The binder covered a surface of the target, a PadR-family transcription regulator N-terminal domain-containing protein from Balneolaceae, that ran from a helical face across neighbouring strands to a loop rich in glycine and basic residues. Hydrophobic and charged side chains lay side by side along the helical face. All structures here were predicted, and every verdict on binding came from scoring their interfaces, not from measurement.

Target sequence: MKLLTRTEEFILLAVWKLRDDAYSIPIQEKLNEITDKDWSLGGIYMPLERLEKRGFLKSQLSDSTPERGGRQKRIYSLTPSGKEALHHAYEVQQAIWQGVPQLLFGGN

Starting sequence of the 71-residue minibinder: SLKAKVKKLSKKNLRRFKKFMRKLYKFGGPSSSEFSSIFGDDVDESIKEEFFELAEEFFKDGGDNLEELLN

The predicted pose of the binder on its target:
Amino acid sequence: MKLLTRTEEFILLAVWKLRDDAYSIPIQEKLNEITDKDWSLGGIYMPLERLEKRGFLKSQLSDSTPERGGRQKRIYSLTPSGKEALHHAYEVQQAIWQGVPQLLFGGN
Amino acid sequence: SLKAKVKKLSKKNLRRFKKFMRKLYKFGGPSSSEFSSIFGDDVDESIKEEFFELAEEFFKDGGDNLEELLN
């Protein structure tokens, strides 16, 4: 299984955190908040499109709401493959970090 | 201006930009299949990036009256 890039991992997790509100603008805002930097709309949308094409995300149109002036929004959600890719990335991270905090950060 | 930047697009890219912006405005963006249809296989990544830059400028200016921008 190919590892997610950092950007892909961040986007999949942002989608999961947002639940049923995961469309382009809140995803951008969530990433800005978490990473303390300004993500461009293209910088999040093009990975979203690629992740959907690869089957890690799916999207559907929401009902319109007064808060959006009656416009619909494209809501993303994780697929089983997207969740599996995140789980794999998490396992690799745990393996790489095994023993590191104790020795590197001087906790012991 | 934003309208001046849009007018500098080629005739073909202006047609793509109109389809792209209408999907972005009404639906929060094209689906992946719609994205592929709008851009095809032969559009340089820099053109896609330019479209998103123009879109972001439009929404920062309030995002009102898309058809005035496109016509």

The binder met this surface with its second, third and fourth helices and the loop between helices 2 and 3. Each candidate was made from, and compared with, the template, meaning the best design up to that point. Mutations were carried forward only when a candidate replaced the template.

## Candidate 1: E34A and E56V

Binder Glu34, in helix 3, formed a salt bridge with target Arg74, while Glu56, in helix 4, hydrogen-bonded to target Gln28 and the Leu41 backbone. With alanine and valine in their places, the candidate ranked far lower. No reliable binding pose emerged. Neither new side chain can accept a hydrogen bond, so either loss could have been responsible.

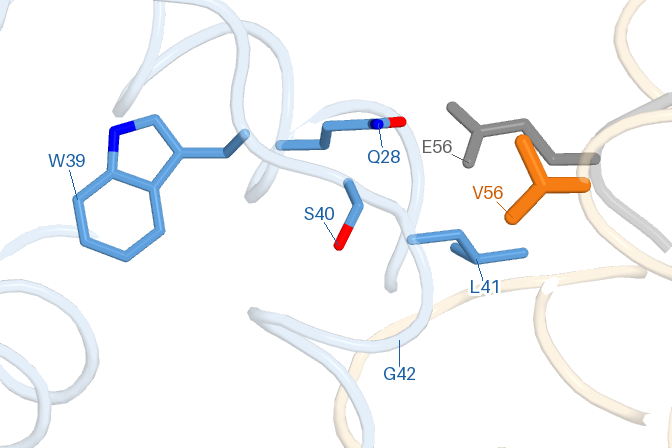
E56V laid onto the template's pose, with the old side chain gray, the new one orange and target residues, including Gln28 and Leu41, blue. Each close-up shows one of several predicted models, with close polar atoms joined by dashes; only those that persist from model to model count as bonds in the text.

## Candidate 2: G29D and S32K

The backbone of Gly29, in the binder's loop, hydrogen-bonded to target Arg74, and Ser32 in helix 3 rested against target Glu49 and Glu52. Predicted affinity decreased sharply, and the binder could not be placed with confidence. Both new charges looked complementary to their former partners, which suggests that charge matching alone was insufficient here.

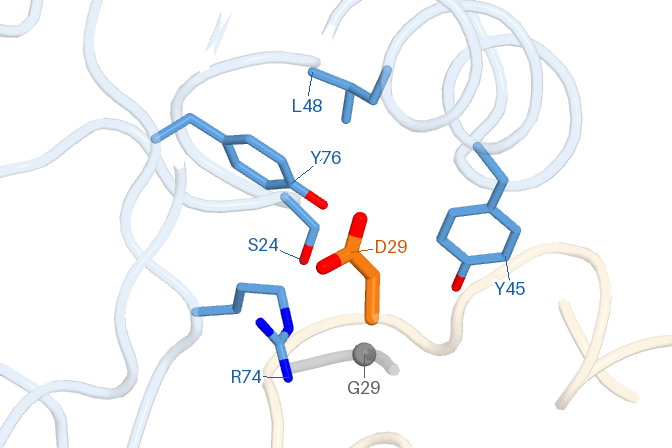
G29D beside target Tyr45, Leu48, Arg74 and Tyr76.

## Candidate 3: F35Y and E56A

This candidate added a hydroxyl to binder Phe35, which lay against target Tyr45 and Glu49 from helix 3, and cut the hydrogen-bonding Glu56 back to alanine. The pair was predicted to be severely damaging and left the docking uncertain. A poorly accommodated hydroxyl, the missing carboxylate or both may have been the cause.

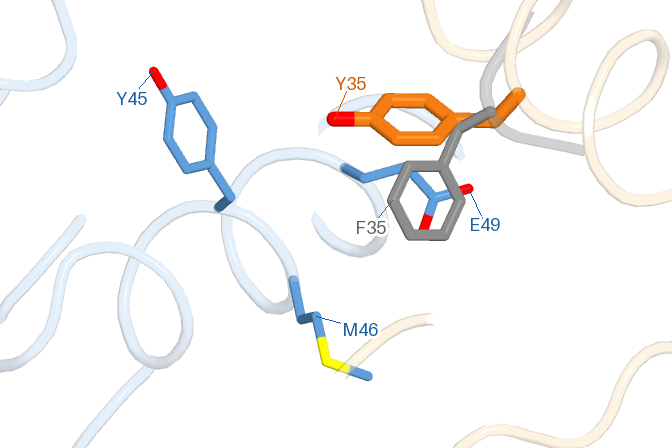
F35Y with target Tyr45, Met46 and Glu49.

## Candidate 4: E56M

Only binder Glu56, the partner of target Gln28 and the Leu41 backbone, was changed. The candidate ranked lower and had no dependable pose. Methionine has similar reach but is a poor hydrogen-bond acceptor, implying that length alone could not stand in for the carboxylate.

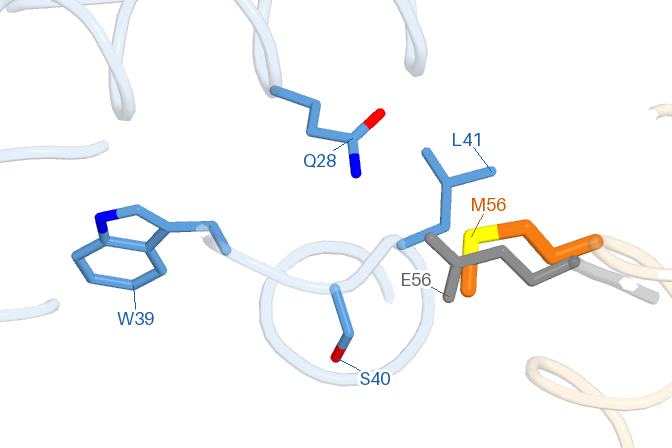
E56M near target Gln28, Ser40 and Leu41.

## Candidate 5: Y25M and F27V

Two aromatic residues of binder helix 2 were replaced: Tyr25, which leaned on target Arg71, and Phe27, which touched target Leu61 and Gln72 and shared a backbone hydrogen bond with Arg74. The modelled interface deteriorated, and its new contacts could not be trusted. The smaller side chains may have covered the target's strand and loop less well.

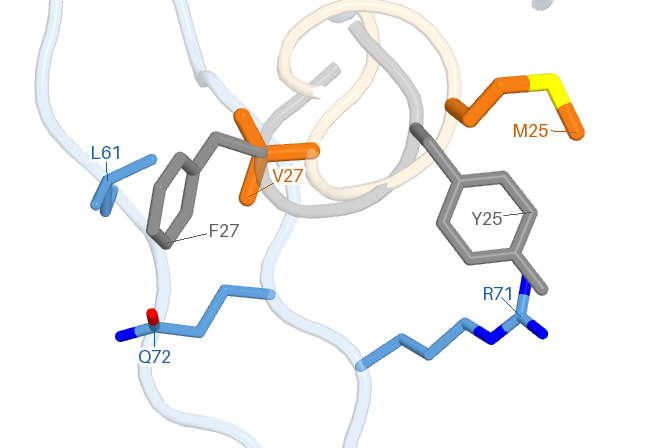
F27V and Y25M with target Leu61, Arg71 and Gln72.

## Candidate 6: S36N and K48S

Binder Ser36, in helix 3, only grazed target Glu49 and Lys53, whereas Lys48, in helix 4, lay against target Met46. Together these mutations were expected to hurt considerably. The prediction settled on no clear arrangement. Serine lacks the hydrocarbon stretch that lysine can offer a methionine, although an effect of the asparagine could not be excluded.

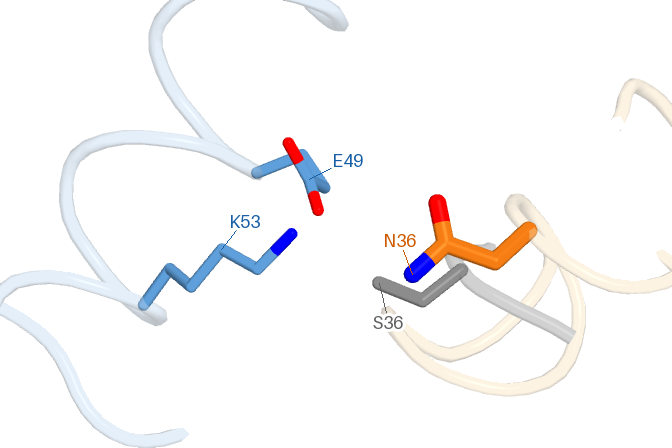
S36N near target Glu49 and Lys53.

## Candidate 7: Y25D and S32R

Charges were introduced at binder Tyr25, next to target Arg71, and Ser32, next to target Glu49 and Glu52. Predicted affinity decreased, with no well-defined complex to inspect. As in candidate 2, placing opposite charges beside the target's did not pay, perhaps because exposed ion pairs could not make up for disturbed packing.

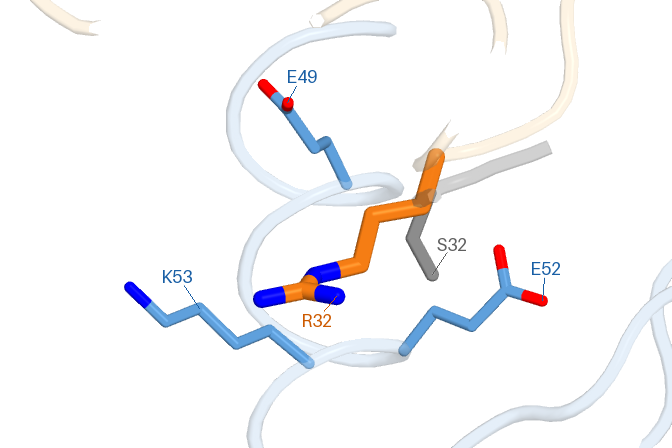
S32R with target Glu49, Glu52 and Lys53.

## Candidate 8: K48F and G63D

Phenylalanine replaced binder Lys48, which contacted target Met46, and aspartate replaced Gly63, a loop residue at the fringe of target Arg71. The result ranked far below the template and lacked a credible pose. The ring may have been too bulky, or the loop may have needed glycine's flexibility.

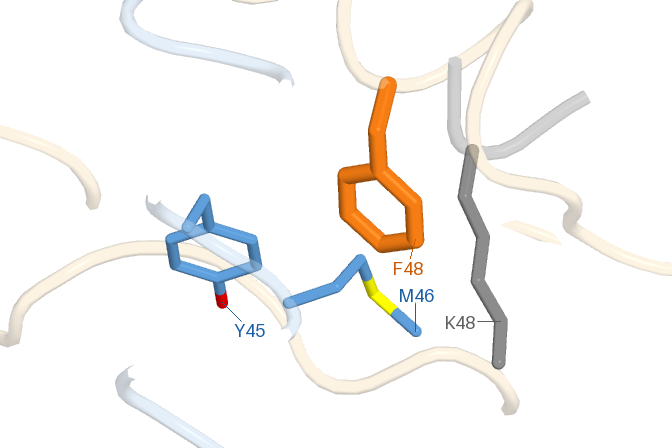
K48F beside target Tyr45 and Met46.

## Candidate 9: F35L and F59Y

Binder Phe35 sat against target Tyr45 and Glu49, while Phe59 in helix 4 scarcely reached target Arg71. The modelled interface deteriorated markedly, leaving the binder's position unresolved. Leucine is hydrophobic but has no flat aromatic face, which may have mattered beside the target's tyrosine; the added hydroxyl at binder position 59 was not tested separately.

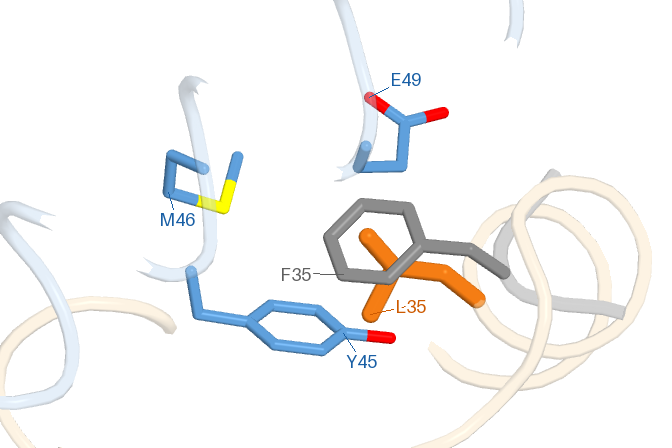
F35L with target Tyr45, Met46 and Glu49.

## Candidate 10: F35Y and E56H

Tyrosine again replaced binder Phe35 beside target Tyr45 and Glu49, this time with histidine in place of Glu56, which bonded to target Gln28 and Leu41. The combination was predicted to be damaging and gave no reliable geometry. The setback was smaller than with alanine in candidate 3, possibly because histidine retains some size and hydrogen-bonding capacity.

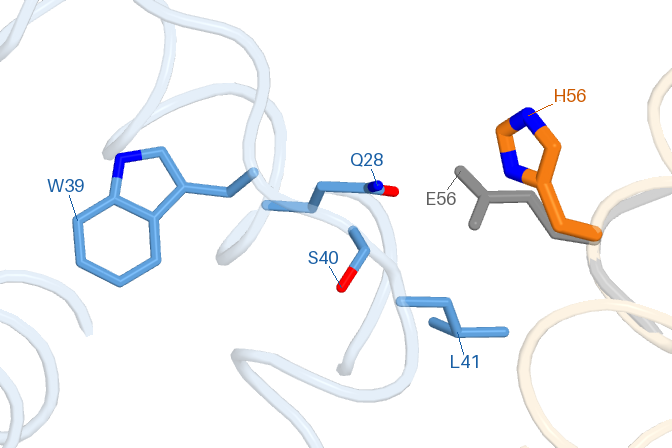
E56H laid onto the template's pose, near target Gln28, Ser40 and Leu41.

## Candidate 11: E56D

This mutation kept the charge of binder Glu56 but shortened the side chain that reached target Gln28 and the Leu41 backbone. It was expected to hurt, and the pose became uncertain. Taken with E56M, the result suggested that this position needed both the carboxylate and the length to deliver it.

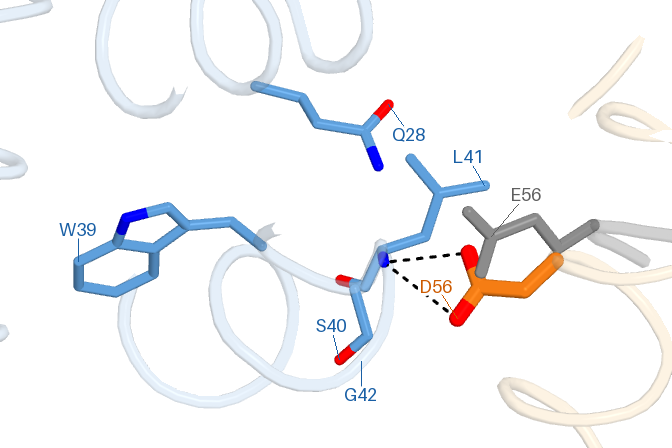
E56D with target Gln28, Ser40, Leu41 and Gly42.

## Candidate 12: K26R and E56D

The same shortening of binder Glu56 was paired with arginine at Lys26, a helix 2 residue whose backbone hydrogen-bonded to that of target Gln72. This candidate ranked lower, again without a trustworthy complex. E56D alone had done likewise, so arginine evidently offered no rescue.

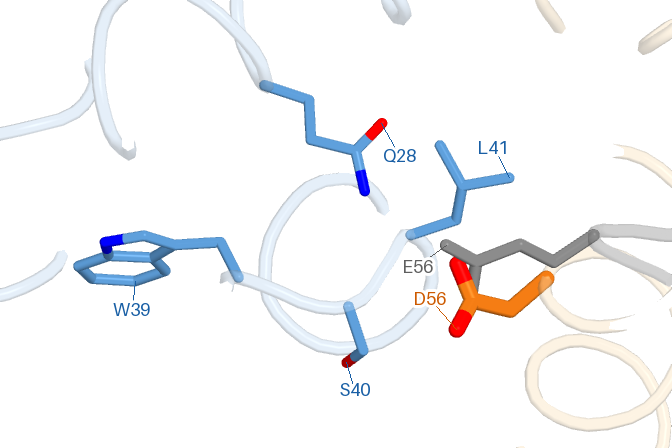
E56D near target Gln28, Trp39, Ser40 and Leu41.

## Candidate 13: K48T and E49R

In binder helix 4, Lys48 rested on target Met46 and the adjacent Glu49 brushed it. With threonine and arginine there, predicted affinity decreased. No contacts could be assigned confidently, so it was unclear whether the small polar residue or the charge reversal was at fault.

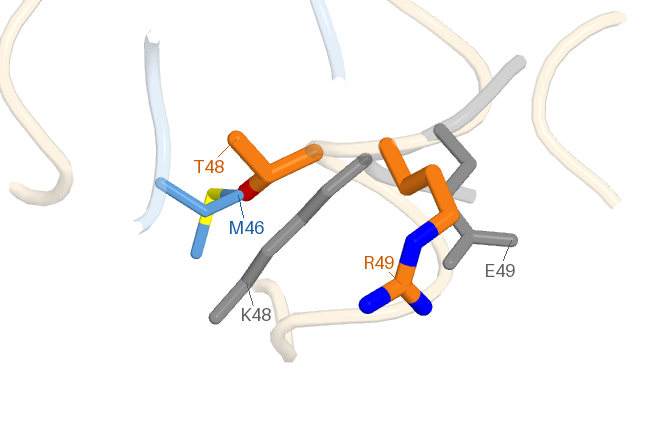
K48T and E49R beside target Met46.

## Candidate 14: P30S

Pro30, in the binder's loop, both nestled against target Tyr45 and hydrogen-bonded to it through the backbone. Serine alone was predicted to be highly damaging, and no convincing pose remained. Because serine retains the backbone carbonyl, the likely loss was the proline ring's packing or its restraint of the loop.

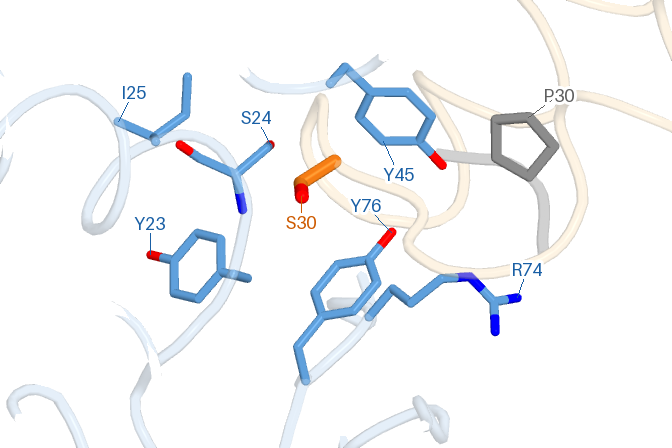
P30S laid onto the template's pose, with target Ser24, Tyr45, Arg74 and Tyr76.

## Candidate 15: G29F and E49I

Binder Gly29 offered only its backbone hydrogen bond to target Arg74, and binder Glu49 made marginal contact with target Met46. With hydrophobic residues at both positions, the candidate ranked far higher and became the template.

Phe29 kept the backbone bond and set its ring among target Ser24, Leu41, Tyr45, Leu48 and Tyr76, while Ile49 made no consistent target contact. Filling this largely hydrophobic pocket probably drove the gain, and would fit the poor showing of aspartate there in candidate 2, although neither mutation was tested alone. Elsewhere, binder Ser32 gained a hydrogen bond to target Glu49, and binder Phe35 reached target Met46. Binder Phe27 lost its backbone bond to target Arg74, and binder Ser32 and Phe52 drew away from target Glu52 and Met46, respectively.

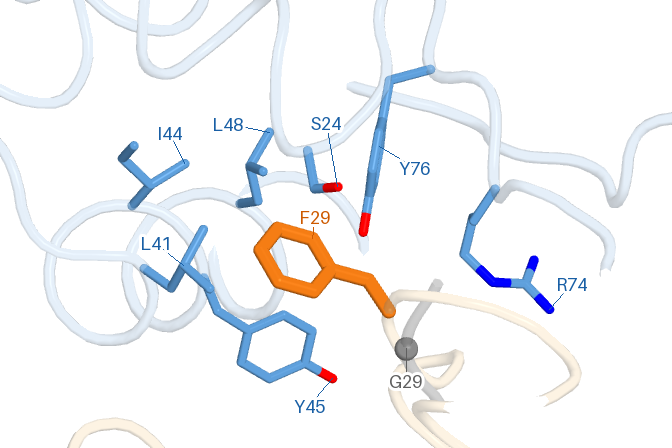
G29F among target Ser24, Leu41, Tyr45, Leu48, Arg74 and Tyr76.

## Candidate 16: K26W and F27Q

In the new template, binder Lys26 paired through its backbone with target Gln72, and binder Phe27 touched target Leu61. The modelled interface improved, and both mutations were carried forward.

Trp26 preserved the backbone pairing and lay against target Gly70 and Arg71. Gln27 still touched target Leu61 and added a hydrogen bond to Gln72. A broad indole suits the exposed backbone of a glycine-rich loop, and glutamine combines a nonpolar stem with a polar tip, so either could have contributed. The gain came despite binder Lys23 approaching the like charge of target Arg74.

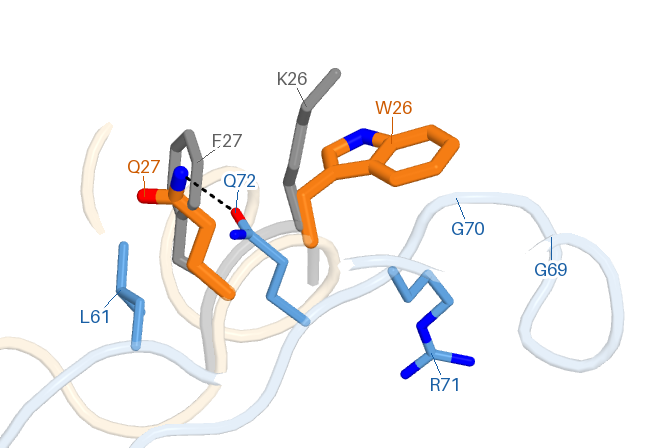
F27Q and K26W with target Leu61, Gly70, Arg71 and Gln72.

## Candidate 17: Y25L and E56V

Binder Tyr25 now lay against target Arg71 and hydrogen-bonded to it through the backbone. Binder Glu56 contacted target Ser40 and Leu41 and bonded to the latter's backbone. Predicted affinity decreased steeply on replacing them, and the template was retained.

Leu25 still touched target Arg71 but without the hydrogen bond, and Val56 hardly reached target Leu41. Binder Phe29 also lost contact with target Ile44. The missing polar anchors probably explained the decline, in line with every earlier replacement of Glu56.

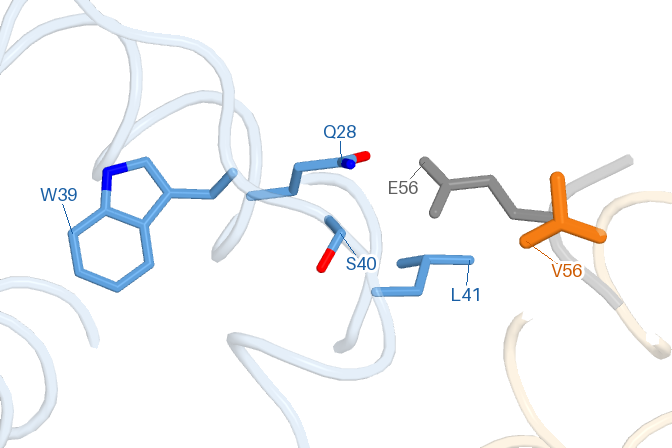
E56V near target Gln28, Ser40 and Leu41.

## Candidate 18: S36Q and F52V

Binder Ser36 lay at the edge of target Lys53, while Phe52 in helix 4 spanned target Leu41, Gly42 and Tyr45. The candidate ranked lower and was set aside.

Gln36 remained peripheral, and Val52 touched target Gly42 and Tyr45 but no longer Leu41. Binder Ser32 lost its hydrogen bond to target Glu49, and new contacts, including binder Phe20 against target Tyr45, did not compensate. Valine was plausibly too small for this patch, though its effect was not isolated.

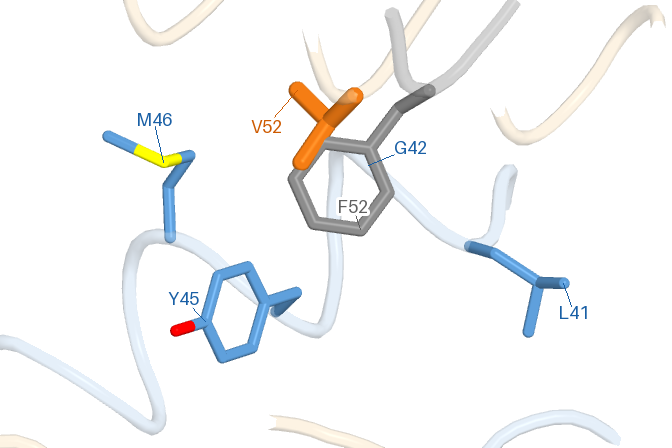
F52V with target Leu41, Gly42, Tyr45 and Met46.

## Candidate 19: K48V

Binder Lys48, still resting on target Met46, was replaced by valine alone. The mutation was predicted to be advantageous and was kept.

Val48 maintained that contact, and binder Ser31, Ser32 and Glu45 gained contacts with target Arg74, Lys53 and Met46, respectively. Binder Lys23 no longer sat close to target Arg74, although binder Ser32 lost its hydrogen bond to target Glu49. A compact nonpolar side chain probably suited the methionine and let its neighbours settle. Polar serine and threonine and bulky phenylalanine had fared worse here, but each came with a second mutation on an earlier template.

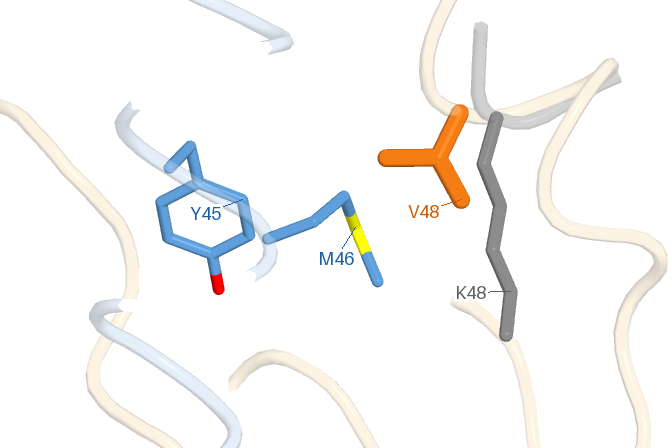
K48V beside target Tyr45 and Met46.

## The final design

Candidate 19 was the best design overall. It carried K26W, F27Q, G29F, K48V and E49I, ranked far higher than the starting design and had a confidently predicted interface.

Final sequence: SLKAKVKKLSKKNLRRFKKFMRKLYWQGFPSSSEFSSIFGDDVDESIVIEFFELAEEFFKDGGDNLEELLN

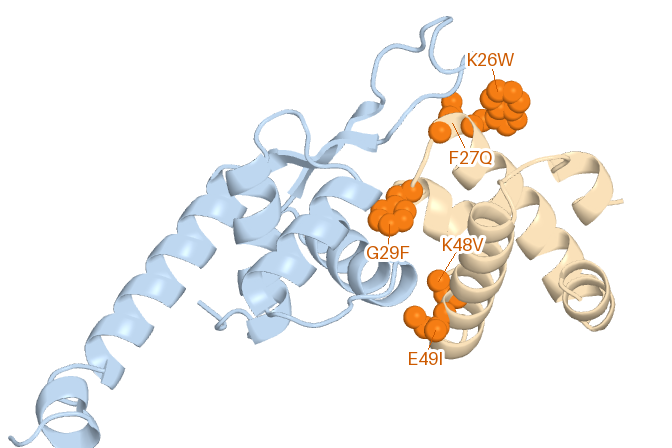
The final complex, with the target pale blue, the binder pale orange and side chains that differ from the start as orange spheres.

## What the target wants from a binder

The predictions favored a hydrophobic centre built around target Tyr45 and Leu41. Binder Phe29 filled the pocket there, Pro30 supplied a rigid ring beside it, and Phe35 and Phe52 covered the adjoining helical face. Next to these, compact valine at binder position 48 suited target Met46, and Ile49 touched target Gly42 in the final model. At the target's loop, the favored pair was a broad aromatic residue at binder position 26 and a hydrogen-bonding glutamine at 27, with Tyr25 retained against target Arg71.

Polar anchors flanked this centre. Binder position 56 did best as glutamate, long enough to reach the backbone of target Leu41, while binder Glu34 and Glu45 formed salt bridges with target Arg74 and Arg50. Single mutations argued most directly against replacing binder Pro30 or Glu56. Paired mutations, with less certainty about the cause, argued against altering the aromatic residues at binder positions 25, 35 and 52, putting a charge at 29, or exchanging the small Ser32 for a long basic side chain.